Designing a minibinder against a bacterial response regulator

The target was a bacterial response regulator: MSDIRVVVAEDEAIIRMDLVEVLREEGYDVVAHTGRGDDAVALVMEHRPDLALLDVKMPGMTGIEAAREVTSSADTAVVILTAFSQRELIHEASDAGAMAYLVKPYQREDLVPAVELAIARRREAAALRSELDAAEQRFEERKTIDRAKGKLIDEHSLSEGDAFTFLQRSAMSSRRRMIDVAHEVLAGDATP

The starting binder was: PKHWEGMTEEEREALFQELAELVDKVENDPESFEKALKALREAFENYPEAASQFRKLIERLFSI

This is the structural model for those sequences.
Amino acid sequence: MSDIRVVVAEDEAIIRMDLVEVLREEGYDVVAHTGRGDDAVALVMEHRPDLALLDVKMPGMTGIEAAREVTSSADTAVVILTAFSQRELIHEASDAGAMAYLVKPYQREDLVPAVELAIARRREAAALRSELDAAEQRFEERKTIDRAKGKLIDEHSLSEGDAFTFLQRSAMSSRRRMIDVAHEVLAGDATP
Amino acid sequence: PKHWEGMTEEEREALFQELAELVDKVENDPESFEKALKALREAFENYPEAASQFRKLIERLFSI
Repeated sequence: MSDIRVVVAEDEAIIRMDLVEVLREEGYDVVAHTGRGDDAVALVMEHRPDLALLDVKMPGMTGIEAAREVTSSADTAVVILTAFSQRELIHEASDAGAMAYLVKPYQREDLVPAVELAIARRREAAALRSELDAAEQRFEERKTIDRAKGKLIDEHSLSEGDAFTFLQRSAMSSRRRMIDVAHEVLAGDATP
Repeated sequence: PKHWEGMTEEEREALFQELAELVDKVENDPESFEKALKALREAFENYPEAASQFRKLIERLFSI
């Protein structure tokens, strides 16, 4: 919490500086702030903060356009600040990768929960994506190893056990993973 | 349009029920498992802010 780094983008200077002060009082490290959307993207890429607070309407680039750039290019959670009259844009903000939003005017007690929600949601999504990536990779490797065993059985008259043993021994003797040997078998570069 | 915040609670429930049915139909074969995993991945990528709810279904899939 106290080490959380934040960028603030809000075009009204009085609102922006109040946001910065409240965030600092709550223990956040506001590393940069700006009144422009295009500057906000540049500052996020420079500072790589944990969170960006982005007003919807800003010079240069809208907060939704900036959110899309930020979430696709950095590991930064986004909170969108929107006026009540613009709440319908929350759907576009969500599509752009924002994890939480605040409707102006907001109270101090609304700000910290929104920040914490956005960070928690970004972290949970990143963790789940990593777990899915790992699981999908293990599944694809199993399929590749099974195909290599099949080729060894079909082309070299090995039993299934002997095909597995070949892959296992080859990996161990060359200090490689079984998946690497399996790829070589499929390419025709490794034979019993 | 497929925005989490714009979905009604009923629409969210229908999405998860559809996914749960797919997970429950997984058999001891790679194709049914892969189909369920791909569906869960696609739904998660469309609605990453609901990651905690998708995690429960993914854990159920891997417990099979």

All structures and binding effects below, however plausible, were computed rather than measured.

The first variant was E5Q+E45K. The binder's Glu5, in a loop, lay against target Ile90 and Tyr101 and formed a salt bridge with Arg121, while its Glu45, in helix 2, paired with target Arg129. With these changes, predicted binding weakened sharply. No reliable pose emerged, possibly because acids facing arginines had been removed. The start remained the running best.

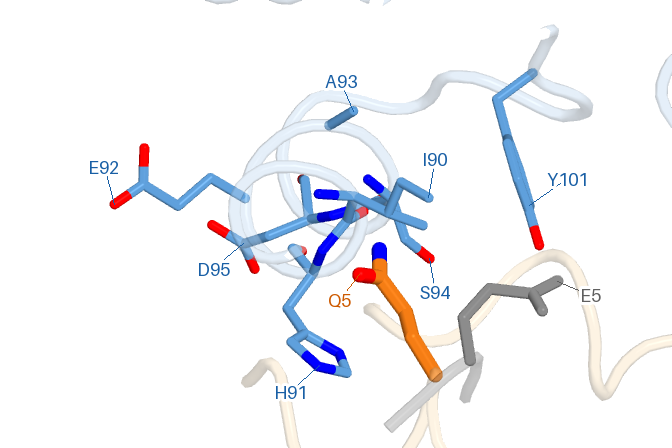
E5Q laid onto the earlier pose near target Ile90 and Tyr101, with the old side chain gray, the new one orange and target residues blue. Only one of the repeated predictions is pictured each time, with dashes for its possible hydrogen bonds; the text follows the consensus of the predictions, so the two can differ.

H3R+G6D changed the binder's early loop, where His3 rested against target His91 and Gly6 had no steady contact. Provided both changes were present, the binder's hold was expected to loosen greatly. Arg3 only grazed target Ile90 and His91, Asp6 found no partner, and the pose shifted, costing contacts with target Ser94, Ala125 and Phe139. Arginine may have fitted less neatly than histidine's ring. The pair was dropped.

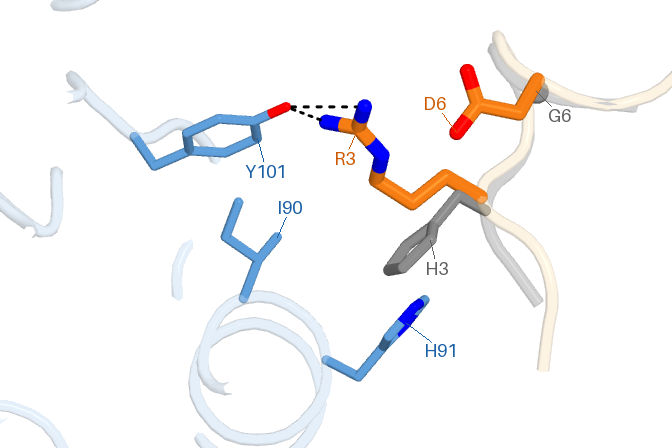
H3R+G6D near target Ile90 and His91, with the old binder laid onto the new pose.

I58V shortened a helix 3 side chain that touched target Leu128 and Leu132. Predicted binding after I58V was stronger, making this the running best. Val58 touched the same leucines, so the contacts did not explain the gain, though a smaller hydrophobic group may have fitted more comfortably.

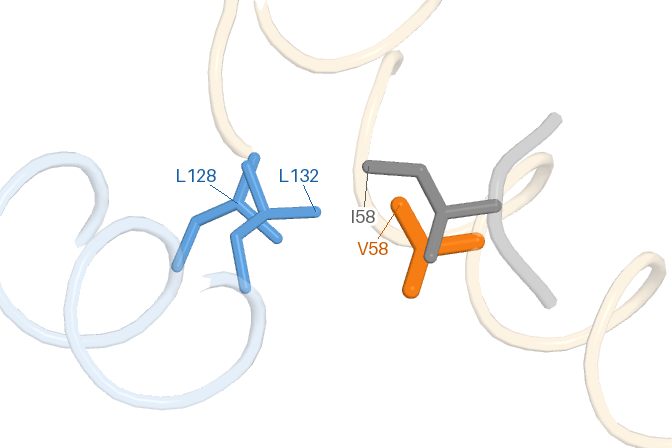
I58V beside target Leu128 and Leu132.

E45R+E49D altered the binder's Glu45, the partner of target Arg129, and its loop residue Glu49, which hydrogen-bonded to target Ser94 and leaned on Arg121. With this pair, modelled binding weakened greatly, and neither change was kept. The binder could not be placed with confidence. Arg45 may have repelled the target's arginine, or the shorter Asp49 may have fallen short of the serine.

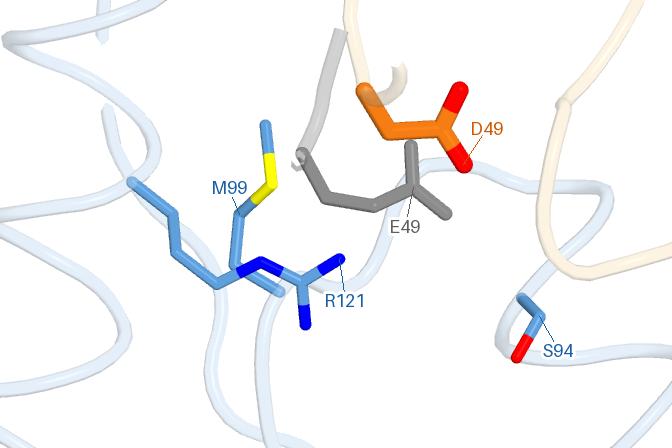
E49D with target Ser94, Met99 and Arg121.

E34R+E45D changed helix 2, where Glu34 touched target Phe139 near the like-charged Glu140, and Glu45 bridged to target Arg129. Provided these changes were present, the hold was predicted to loosen considerably. The binder adopted a different pose in which neither new residue made steady contact. Any relief of charge repulsion apparently failed to offset the losses, and the running best stood.

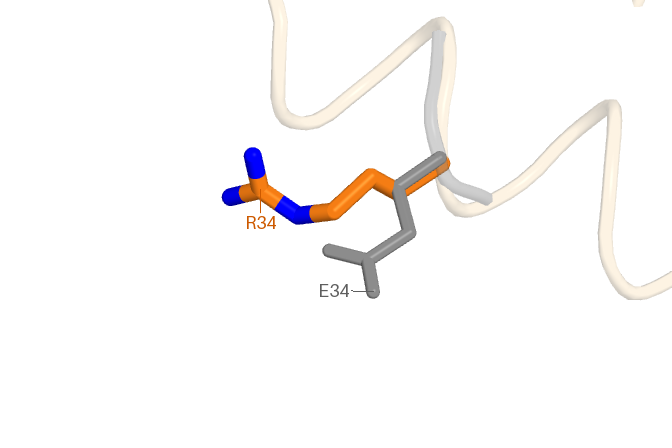
E34R, with the old binder laid onto the new pose and no target residue close enough to draw.

G6D+K35E put acids at binder positions in the early loop and helix 2, neither of which steadily touched the target. Computed binding after the changes was far weaker, and they were discarded. There was no trustworthy pose, and the earlier contacts offered no explanation.

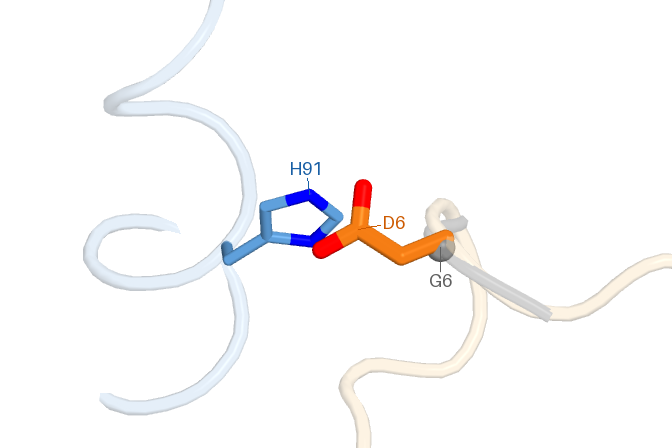
G6D laid onto the earlier pose near target His91.

F44W+F62I replaced two binder rings. Phe44, in helix 2, nestled among target Ala125, Leu128, Arg129 and Leu132, and Phe62, in helix 3, met target Ala135. With both replaced, predicted binding fell steeply, leaving the running best unchanged. No dependable pose was found. Tryptophan may have been too bulky for that patch, though its effect could not be separated from that of F62I.

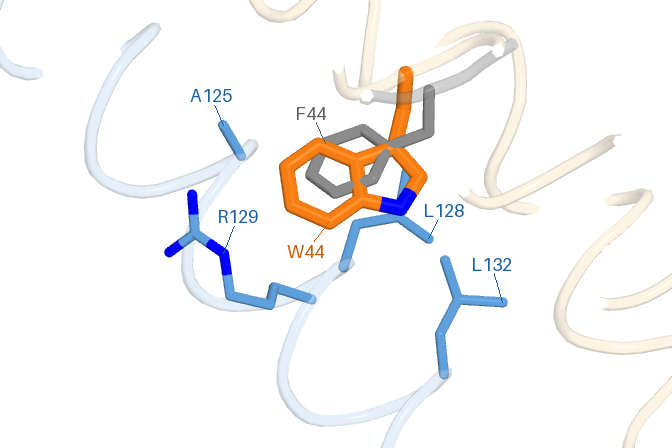
F44W among target Ala125, Leu128, Arg129 and Leu132.

E45Q+F62N put neutral amides at the binder positions facing target Arg129 and Ala135. Provided both were present, the hold was expected to loosen, and they were set aside. Gln45 made no steady contact, while Asn62 still touched target Ala135 and added a hydrogen bond to Arg138. Packing along helix 2 also rearranged, and the new bond perhaps could not compensate for this and the missing charge.

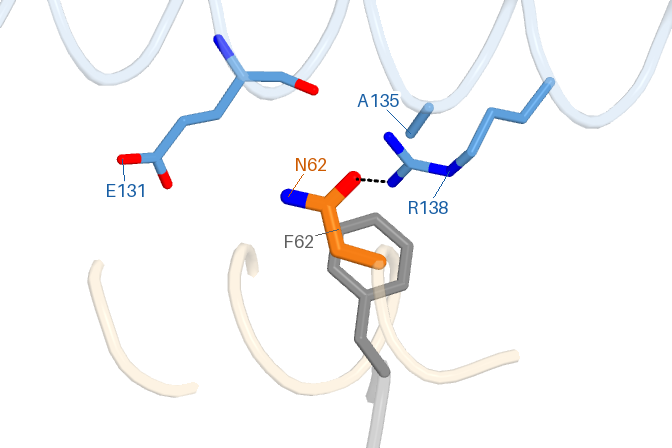
F62N with target Glu131, Ala135 and Arg138.

R41Y replaced a helix 2 arginine that lay against target Leu132 and formed salt bridges with Asp133 and Glu136. Predicted binding after R41Y was much weaker, and the change was not kept. The binder had no convincing placement, probably because a neutral ring could not supply the positive charge those acids favored.

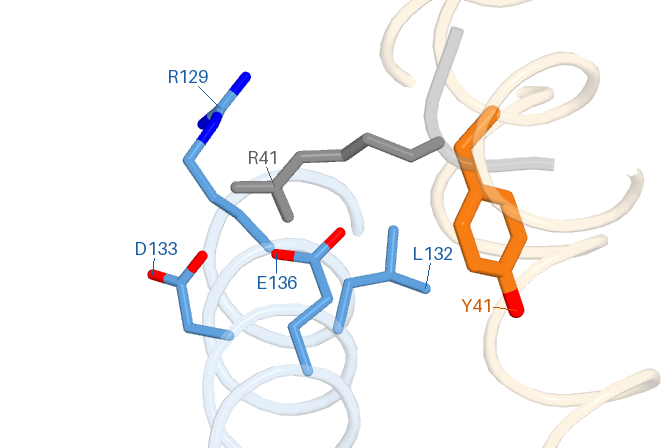
R41Y laid onto the earlier pose by target Leu132, Asp133 and Glu136.

F44D swapped the binder ring lying among target Ala125, Leu128, Arg129 and Leu132 for a small acid. With F44D, modelled binding weakened drastically, so Phe44 stayed. No reliable pose emerged. Aspartate likely left the hydrophobic patch uncovered, and its charge would have been costly to bury.

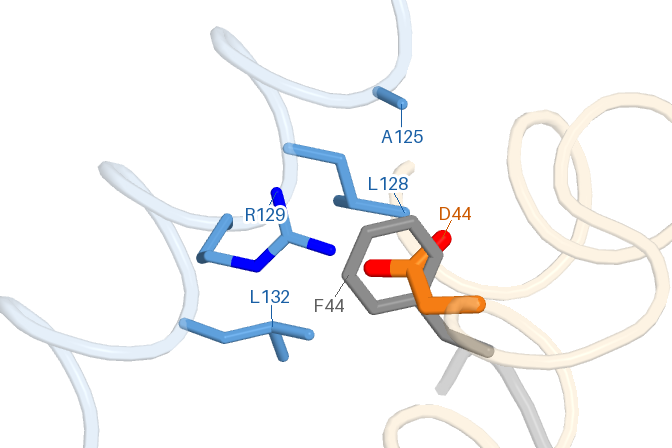
F44D laid onto the earlier pose among target Ala125, Leu128, Arg129 and Leu132.

F33E+F54L changed the binder's Phe33, which touched target Phe139 from helix 2, and its Phe54, which only brushed target Leu128 from helix 3. Provided both changes were present, the hold was predicted to tighten, and this became the running best. Glu33 kept the Phe139 contact and added a salt bridge to target Arg142, while Leu54 settled against Leu128. Either could have driven the gain. Elsewhere, the binder picked up contacts with target Ala127, Arg138 and Phe139, and its Glu45 lost the bridge to Arg129, suggesting that this pairing was not essential.

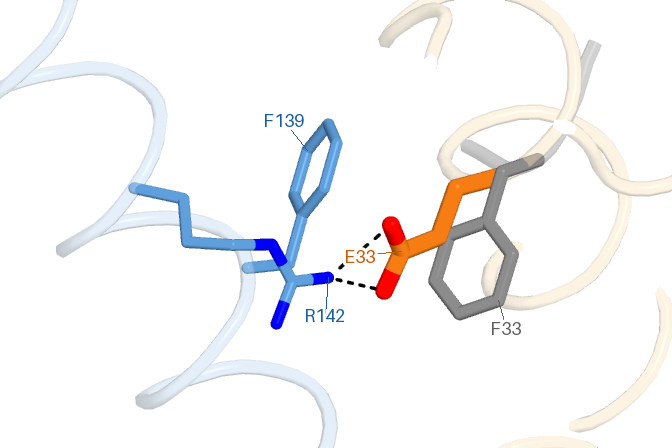
F33E beside target Phe139 and Arg142.

L37M+A51L altered Leu37 in helix 2, which touched target Glu136 and Phe139, and Ala51 in helix 3, which sat against target Glu124, Ala125 and Leu128. Computed binding after these changes was far weaker, and both were dropped. Met37 additionally reached target Ala135, but Leu51 lost Leu128, and the binder's nearby Glu49 and Ser52 came away from target Arg121 and Glu124. The larger residue at position 51 may have wedged the helices apart.

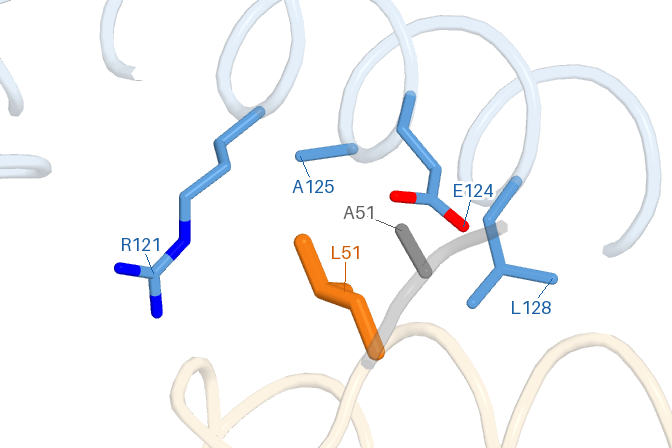
A51L with target Arg121, Glu124, Ala125 and Leu128.

A51R+F62M changed the same alanine along with the binder's Phe62, which by now touched target Ala135 and Arg138. With this pair, predicted binding weakened, and the running best stood. Met62 kept those contacts, and both it and neighboring Leu61 gained backbone hydrogen bonds to target Arg138. However, binder Arg51 and Ser52 lost target Glu124, and binder Glu49 lost target Arg121, again suggesting crowding at position 51.

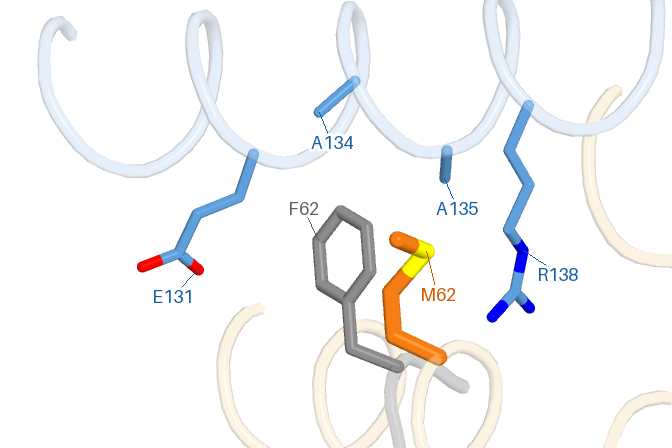
F62M near target Ala135 and Arg138.

A51K+R55M combined another replacement of that closely packed alanine with one at Arg55, also in helix 3, which bridged to target Glu124 and Glu131 and touched Ala127 and Leu128. Provided both were present, the hold was expected to loosen severely, and neither was kept. The pose was too uncertain to read, but added bulk and lost salt bridges were both plausible causes.

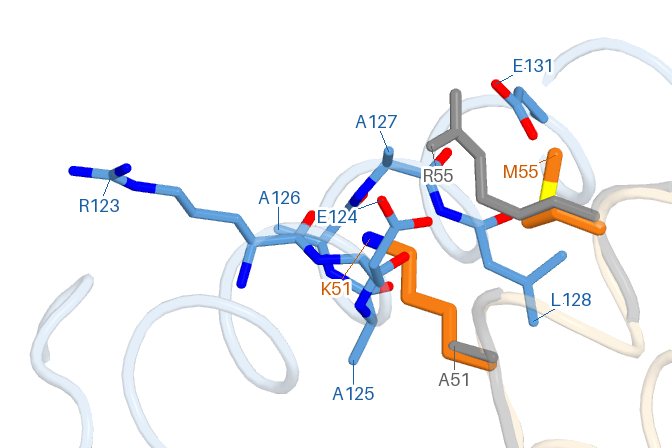
A51K+R55M laid onto the earlier pose near target Glu124, Leu128 and Glu131.

G6D+F62M changed the binder's Gly6, now just grazing target His91, and its Phe62, against target Ala135 and Arg138. Predicted binding after these changes was stronger, and the variant became the running best. Asp6 lay against target His91 and hydrogen-bonded to it, and Met62 kept its contacts while adding a backbone hydrogen bond to target Arg138. The binder's Glu5 also reached His91, though its Val58 lost target Leu128. Both changes had appeared in losing variants, so those losses may have reflected the accompanying changes or a different background. Neither was tested alone.

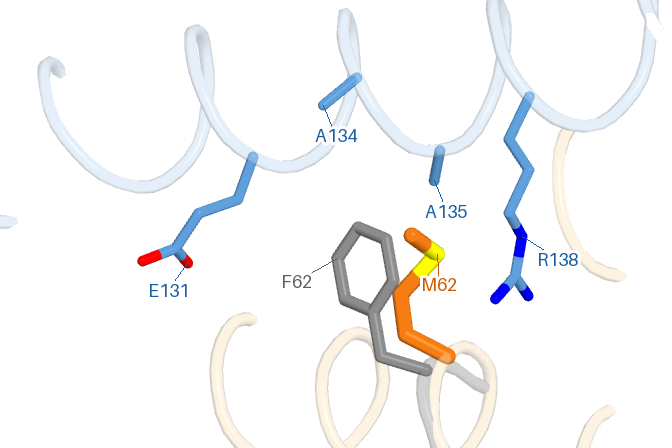
F62M with target Glu131, Ala134, Ala135 and Arg138.

The best design overall carried G6D+F33E+F54L+I58V+F62M and was predicted to bind far better than the start: PKHWEDMTEEEREALFQELAELVDKVENDPESEEKALKALREAFENYPEAASQLRKLVERLMSI

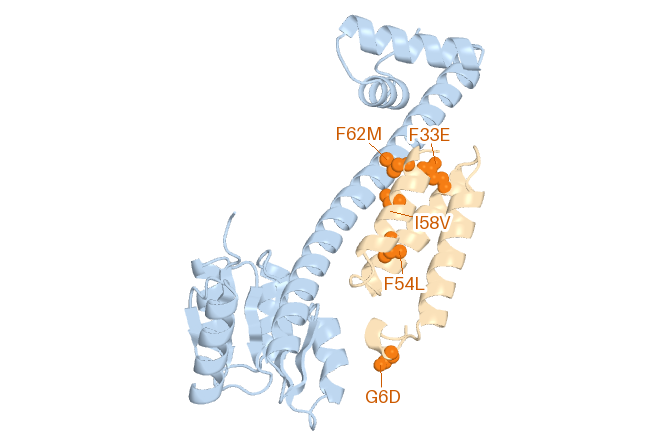
The whole final complex, with the target pale blue, the binder pale orange and side chains that differ from the start as orange spheres.

The predictions favored a hydrophobic center covering target Ala125, Leu128 and Leu132, built from the binder's Phe44, a small Ala51, and modest aliphatic side chains in Leu54 and Val58. Around it they favored complementary charges: binder Arg41 against target Asp133 and Glu136, Arg55 against target Glu124 and Glu131, and Glu33 against target Arg142. At the edges, the best design placed Leu37 and Glu34 on target Phe139, a flexible Met62 by target Ala135 and Arg138, polar His3 and Asp6 at target His91, and Glu49 at target Ser94.

The clearest things to avoid were an acid at binder position 44 and tyrosine in place of Arg41. Less directly, because the changes came in pairs, the predictions also argued against enlarging the binder's Ala51 or Phe44, removing the charge of Arg55, or replacing Glu45, even though its salt bridge did not persist.